The surface at issue is a mostly helical face of a cytochrome c from Kordiimonadales, one of the heme proteins that carry electrons. A tyrosine-rich helix forms one side, a short greasy loop follows it, and a second helical region adds aromatic, aliphatic and lysine side chains. Acidic residues lie toward one edge. The binder is a small protein of three helices, and its second helix runs through the middle of the contact. The structures and the binding outcomes in this document are computational: both come from computation alone, and neither has been measured.

Target sequence: MKAEKKNSILKYTAALGAVSASLYLLSYYEAQTLPDMTLHPQNPDLVQRGQVLYSQYCAGCHGDNLEGQPGWQEKKALERRRAPPLDATGKAWRHSDKSLFIMTKFGVHALEGMGTLNSDMPAFEDTLKDEEIVAVLSYVESTWPKGDTDERENTSGPE
Starting binder sequence: MSADEQLKEIAEIGERYQDDPEVGEELKEVFLRFKRAYRAPLLMKEVDDPEFSPEFFERFFENKEREFDELYERARRLARRAERRA

Computed backbone of the complex, before any changes:
């Protein structure tokens, strides 16, 4: 086990924060760290958890089969944008893992200026924990054809 | 003032007045709201997606800077209220 390596990272943060117990100080240093945004579409336990969360929070708009809503490509000035597909027929696979995480966490309205208007997509930062967002997106990514989801040289190599 | 400097000062203000019966809880709320919002630009800097235009990033960071300024000024007002009672 590489306990010394894990404790090495903790030691560095603890050395900076070895001051006893100000909740504000500890919380300030916690705010300097980024969440782990890495998706794991090949982890079956995570994908299964993500599928459950997808059913609970996403399928109502994006469909049980990730198919989105009819008319999602139409832009009408006074209508709410319909939920796009999250499968390979949509555009989600074009975004990086980090972009997908951020779009889910902060909602589509935080992405003003990208051509997305009048969206009902909520921010999930107060609804889902970061690891639950990762789980949902890992499930979504796991449904994409192998060349789209893996981005490994062996899946895109032959071209 | 940078958002990192604002967050640090809000944390210092919150610690100083955490037991004040009038402002302590509100200062805690301001700090937690700032901390939550503080991560958004840090996360957005990790985005390297060509679907996002430079104009989008500029607008995103401007909106967050305005939010940070508003929360910072609220913390400053609460601190001044506590000081006047001292």

In the starting model, binder helix 1 places L7 and K8 against the target's Y28. Helix 2 sets F31 on the target's Y24 and S27, and L43 in a pocket lined by the target's L34, P35, M37, I102, K105 and F106. Binder K35 and E46 form salt bridges with the target's E30 and K98. Each round below tests one or two replacements against the template, the best design so far.

The first round is R36E, in binder helix 2, where R36 forms a salt bridge with the target's D126. The complex formed by the target and the binder bearing R36E is likely about as tight as with the template, which stays. E36 now pairs with the target's K105, though it sits near the like-charged D130. One salt bridge probably stands in for the other.

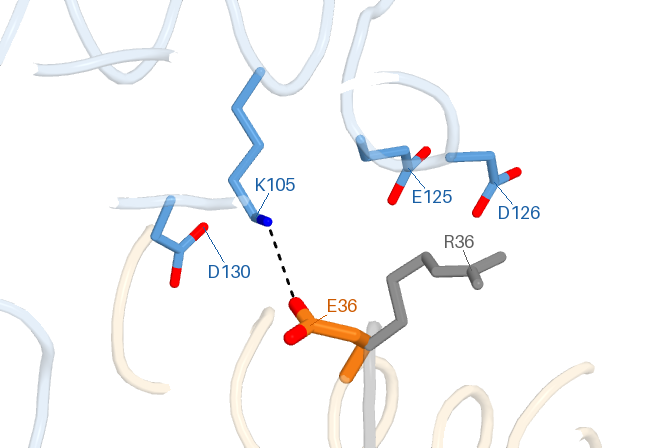
R36E, with the old side chain in gray, the new one in orange, and the target's K105, E125, D126 and D130 in blue. Each close-up shows one of several predicted models, with close polar atoms joined by dashes; the text counts only contacts that most of the models share.

The second round is F31Y, also in helix 2, where F31 packs on the target's Y24 and S27. If F31Y goes ahead, the template is predicted to be roughly matched as a binder of the target, so it is kept. Y31 holds both contacts and adds hydrogen bonds to S27 and to the backbone of Y28. The binder also shifts, and K35 exchanges its salt bridge with the target's E30 for one with E125. The gains and losses may offset each other.

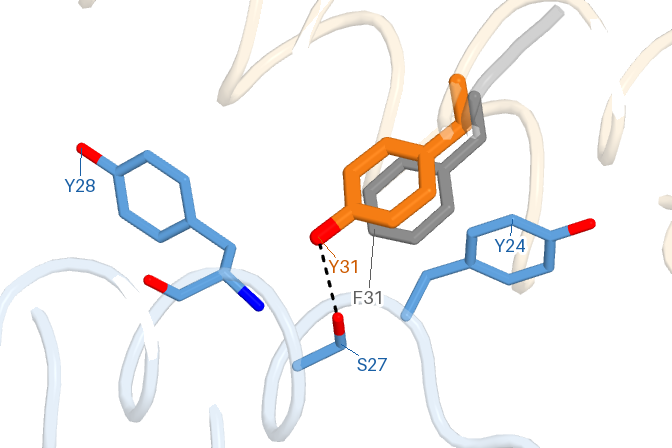
F31Y beside the target's Y24, S27 and Y28, with the old binder laid onto the new pose.

The third round joins two helix 2 replacements, K35H/E46Q. K35 packs on the target's S27 and A31 and pairs with E30; E46 packs on L34 and pairs with K98. Once K35H/E46Q is in the sequence, predicted affinity is lower, and the template stands. The model of this variant is too uncertain to read contacts from. Weakening two charged partners is a plausible cause, but the round cannot say which replacement matters.

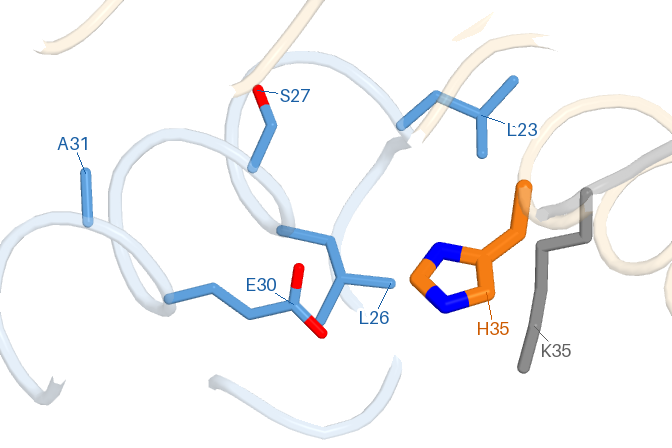
K35H near the target's L23, L26, S27, E30 and A31.

The fourth round is L7F/L43M, pairing a helix 1 position that touches the target's Y28 with the helix 2 leucine in the greasy pocket. The complex formed by the target and the binder bearing L7F/L43M is likely tighter than with the template, and it becomes the new template. F7 reaches A31 as well as Y28. M43 gives up L34 and M37 but gains F101, keeping P35, I102, K105 and F106. The larger aromatic ring at 7 may help, yet the two effects are not separated.

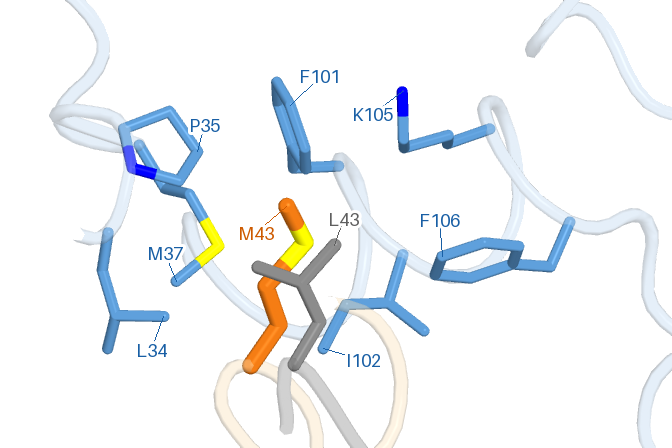
L43M among the target's L34, P35, M37, F101, I102, K105 and F106.

The fifth round is F56M, in binder helix 3, where F56 packs on the target's L111 and E112. If F56M goes ahead, the template is predicted to be about matched as a binder of the target, and it is retained. M56 keeps L111 and loses E112. Either nonpolar side chain seems able to cover L111.

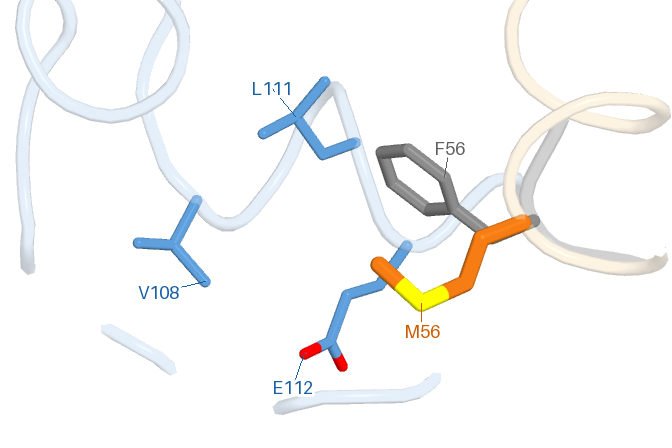
F56M beside the target's V108, L111 and E112.

The sixth round returns to helix 2 with R36N, again removing the salt bridge to the target's D126. Once R36N is in the sequence, predicted affinity is essentially unchanged, and the template remains. N36 forms hydrogen bonds with K105, D126 and the backbone of E125, while the binder's nearby R33 takes up a salt bridge with D126. These polar contacts may make up for the lost charge.

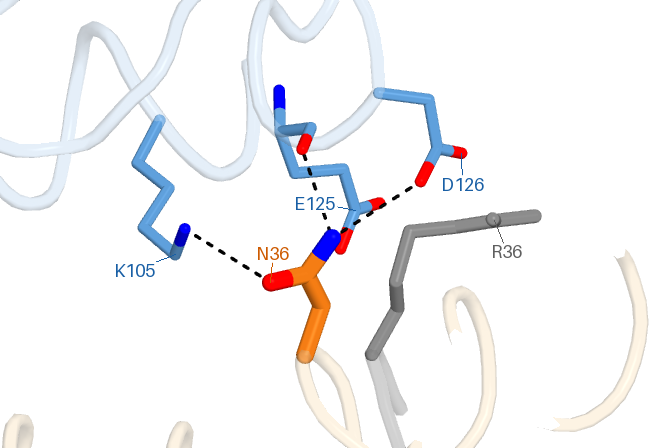
R36N near the target's K105, E125 and D126.

The seventh round is A40L, in the middle of helix 2, where the small A40 packs on the target's F106. The complex formed by the target and the binder bearing A40L is likely tighter than with the template, so A40L is carried forward. L40 still covers F106 and now reaches A110. Extra nonpolar contact is the likely benefit, even though R36 loses its salt bridge with D126 in this model.

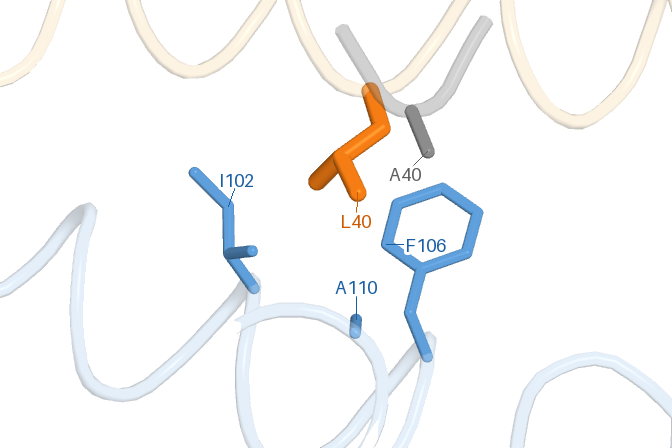
A40L against the target's I102, F106 and A110.

The eighth round is E70A, in helix 3, at a residue with no steady contact with the target. If E70A goes ahead, the template is predicted to be approximately matched as a binder of the target, and it is kept. A70 makes no steady contact either, which fits a position outside the interface.

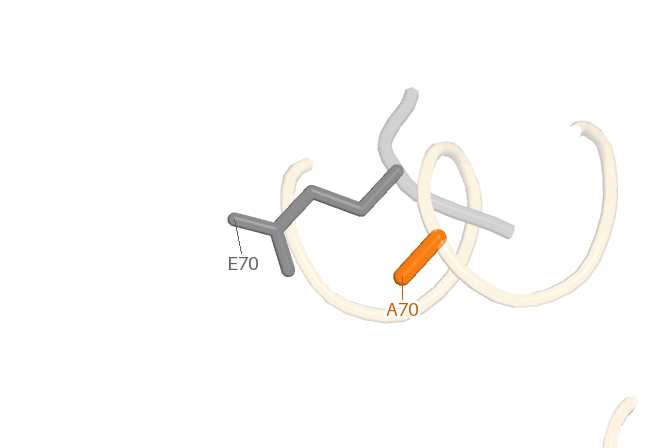
E70A, with no target residue close enough to be drawn.

The ninth round is F60Y, further along helix 3 than F56, where F60 only grazes the target's A110 and L111. Once F60Y is in the sequence, predicted affinity is lower, and the template holds. Y60 skims A110 alone, and neighboring F56 trades M114 for E112. A polar hydroxyl may suit this nonpolar edge poorly.

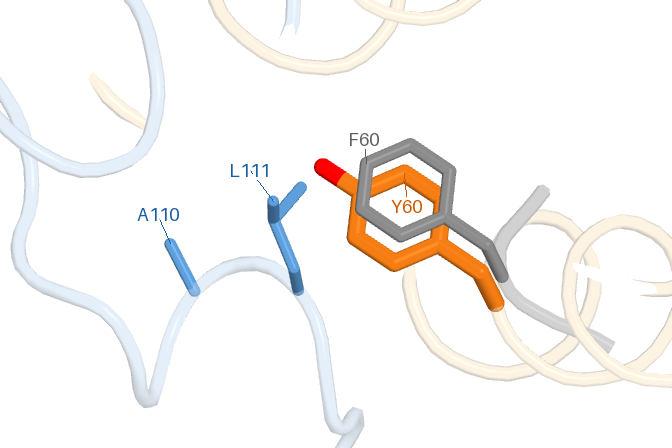
F60Y near the target's A110 and L111.

The tenth round is E22V, in the loop between binder helices 1 and 2, where E22 has no steady partner on the target. The complex formed by the target and the binder bearing E22V is likely little different from that of the template, which stays. V22 also stands clear of the target, consistent with a small effect.

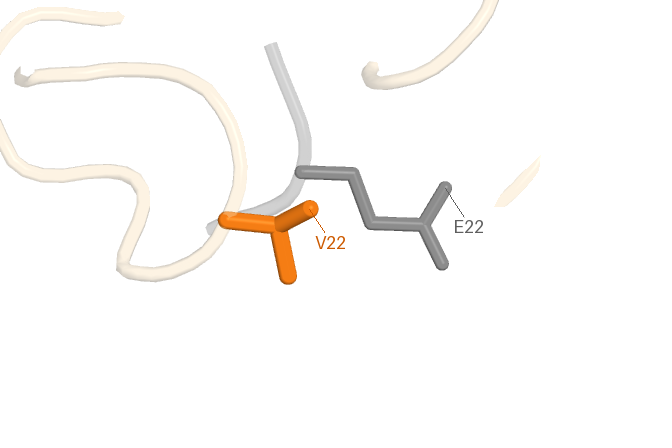
E22V, with no target residue close enough to be drawn.

The eleventh round is M43V, in the helix 2 pocket, where M43 packs on the target's P35, M37, F101, I102 and F106. If M43V goes ahead, the template is predicted to remain the better binder of the target, and it is retained. V43 keeps P35, M37 and I102 but loses F101 and F106. The shorter side chain probably fills less of the pocket.

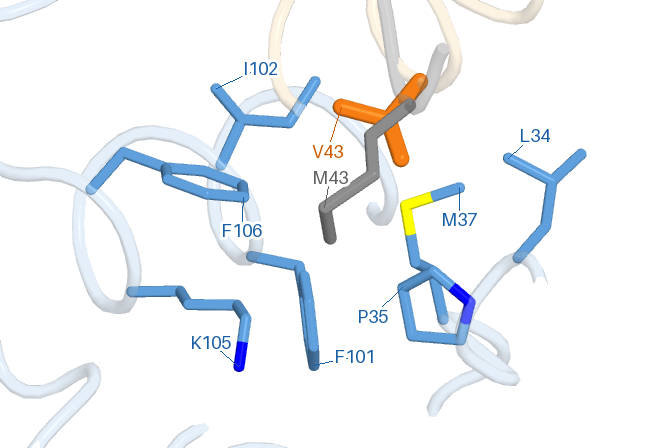
M43V among the target's L34, P35, M37, F101, I102, K105 and F106.

The twelfth round is G14Y/L40V. G14, in helix 1, lies at the fringe of the target's Y24; L40, in helix 2, packs on F106 and A110. Once G14Y/L40V is in the sequence, predicted affinity is far lower, and the template is unchanged. Y14 finds no steady contact, V40 keeps only F106, and the whole binder shifts. F7 loses Y28 and A31, and D4 loses its hydrogen bond to Y28. Added bulk at 14 or reduced reach at 40 could contribute; the pair leaves this open.

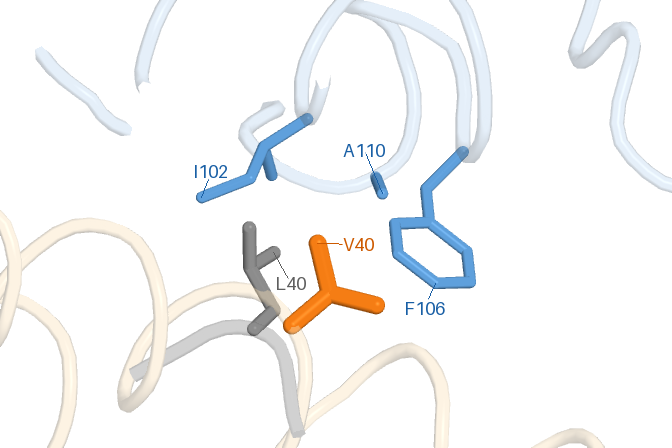
L40V beside the target's I102, F106 and A110.

The thirteenth round is M44I, in helix 2, where M44 packs on the target's I102 and L111. The complex formed by the target and the binder bearing M44I is likely looser than with the template, which is kept. I44 touches the same two residues, and the one contact lost nearby is F52 on M103. The contacts therefore do little to explain the result.

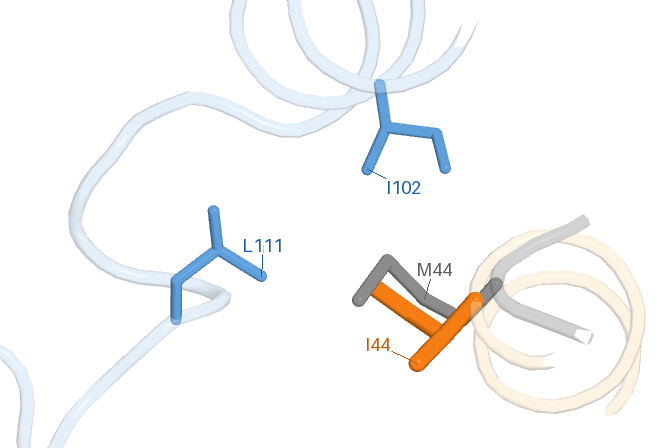
M44I against the target's I102 and L111.

The fourteenth round is D49Q/F56Y. D49, in the loop after helix 2, hydrogen-bonds to the target's H95, S99 and the backbone of S96; F56, in helix 3, packs on L111 and M114. If D49Q/F56Y goes ahead, the template is predicted to be nearly matched as a binder of the target, and it stays. Q49 makes no steady contact, but the binder's E51 now hydrogen-bonds to H95, S96 and S99. Y56 moves to E112 and G113, with a hydrogen bond to the backbone of E112. E51 may cover for the lost aspartate.

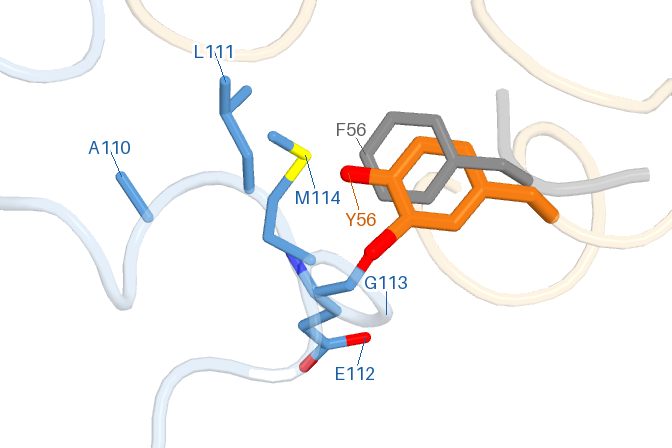
F56Y near the target's A110, L111, E112, G113 and M114.

The fifteenth round is F31I, in helix 2, where F31 packs on the target's Y24 and S27. Once F31I is in the sequence, predicted affinity is lower, and the template is retained. I31 has no steady contact, E15 leaves Y24, and K35 loses its salt bridge with E30. The missing aromatic ring is a likely cause, since tyrosine here keeps both original contacts.

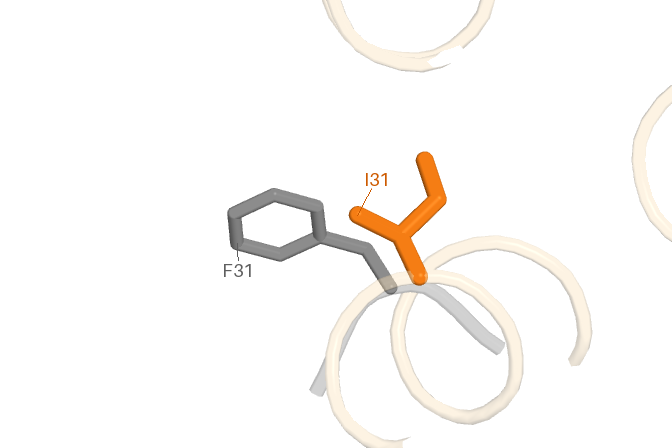
F31I, with the old binder laid onto the new pose and no target residue close enough to be drawn.

The sixteenth round is P41A, within helix 2, where P41 has no steady contact with the target. The complex formed by the target and the binder bearing P41A is likely far tighter than with the template, and P41A is adopted. A41 does not touch the target either. Proline interrupts the regular hydrogen bonding of a helix and alanine does not, so a better-formed helix 2 is a reasonable inference.

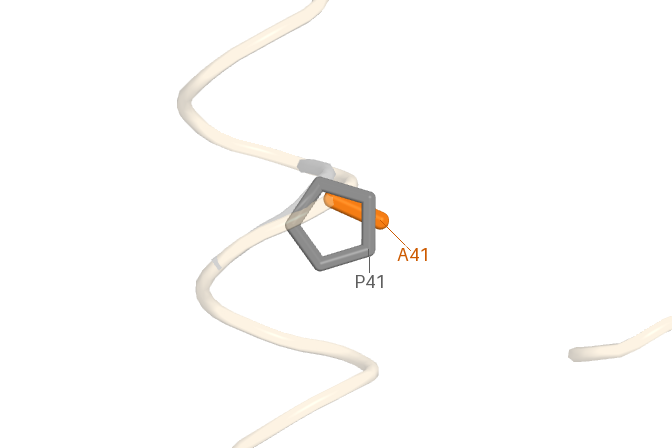
P41A, with no target residue close enough to be drawn.

The best design overall is therefore the starting binder with L7F/L43M/A40L/P41A, predicted to bind far more tightly than the start.

Final binder sequence: MSADEQFKEIAEIGERYQDDPEVGEELKEVFLRFKRAYRLALMMKEVDDPEFSPEFFERFFENKEREFDELYERARRLARRAERRA

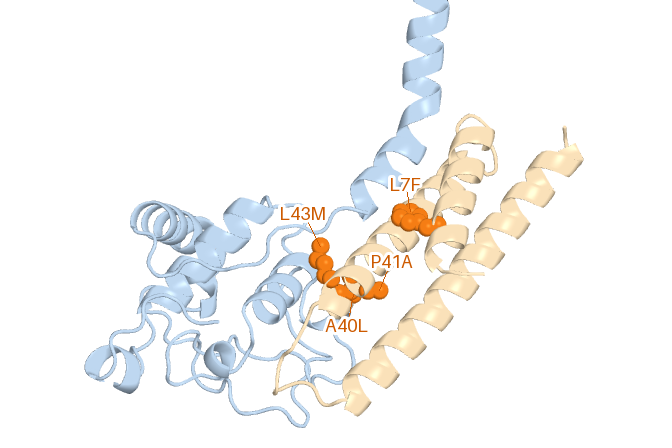
The whole final complex, with the target in pale blue, the binder in pale orange, and the side chains that differ from the start as orange spheres.

What this target wants, as the predictions see it, is a well-formed central helix with a greasy face. Binder position 43 should carry a long, flexible nonpolar side chain for the pocket around P35, I102 and F106: methionine is favored over valine, while its edge over leucine is untested apart from L7F. Position 40 favors leucine over alanine against F106; valine looks risky but was tried only with G14Y. Position 44 favors methionine over isoleucine. Position 31 needs an aromatic ring for Y24 and S27, and phenylalanine at 7 suits Y28 and A31, though its own share of the gain is unknown.

Charge matters at the rim. Keeping K35 opposite E30 and E46 opposite K98 is prudent, although their replacements were tested only together. Position 36 is forgiving, accepting arginine, glutamate or asparagine. Position 56 tolerates phenylalanine or methionine, and tyrosine at least alongside D49Q, whereas position 60 favors phenylalanine over tyrosine. Positions 22 and 70 have little influence in the changes tried. The predictions advise against a proline within helix 2, short side chains in the central pocket, and loss of the aromatic ring at 31.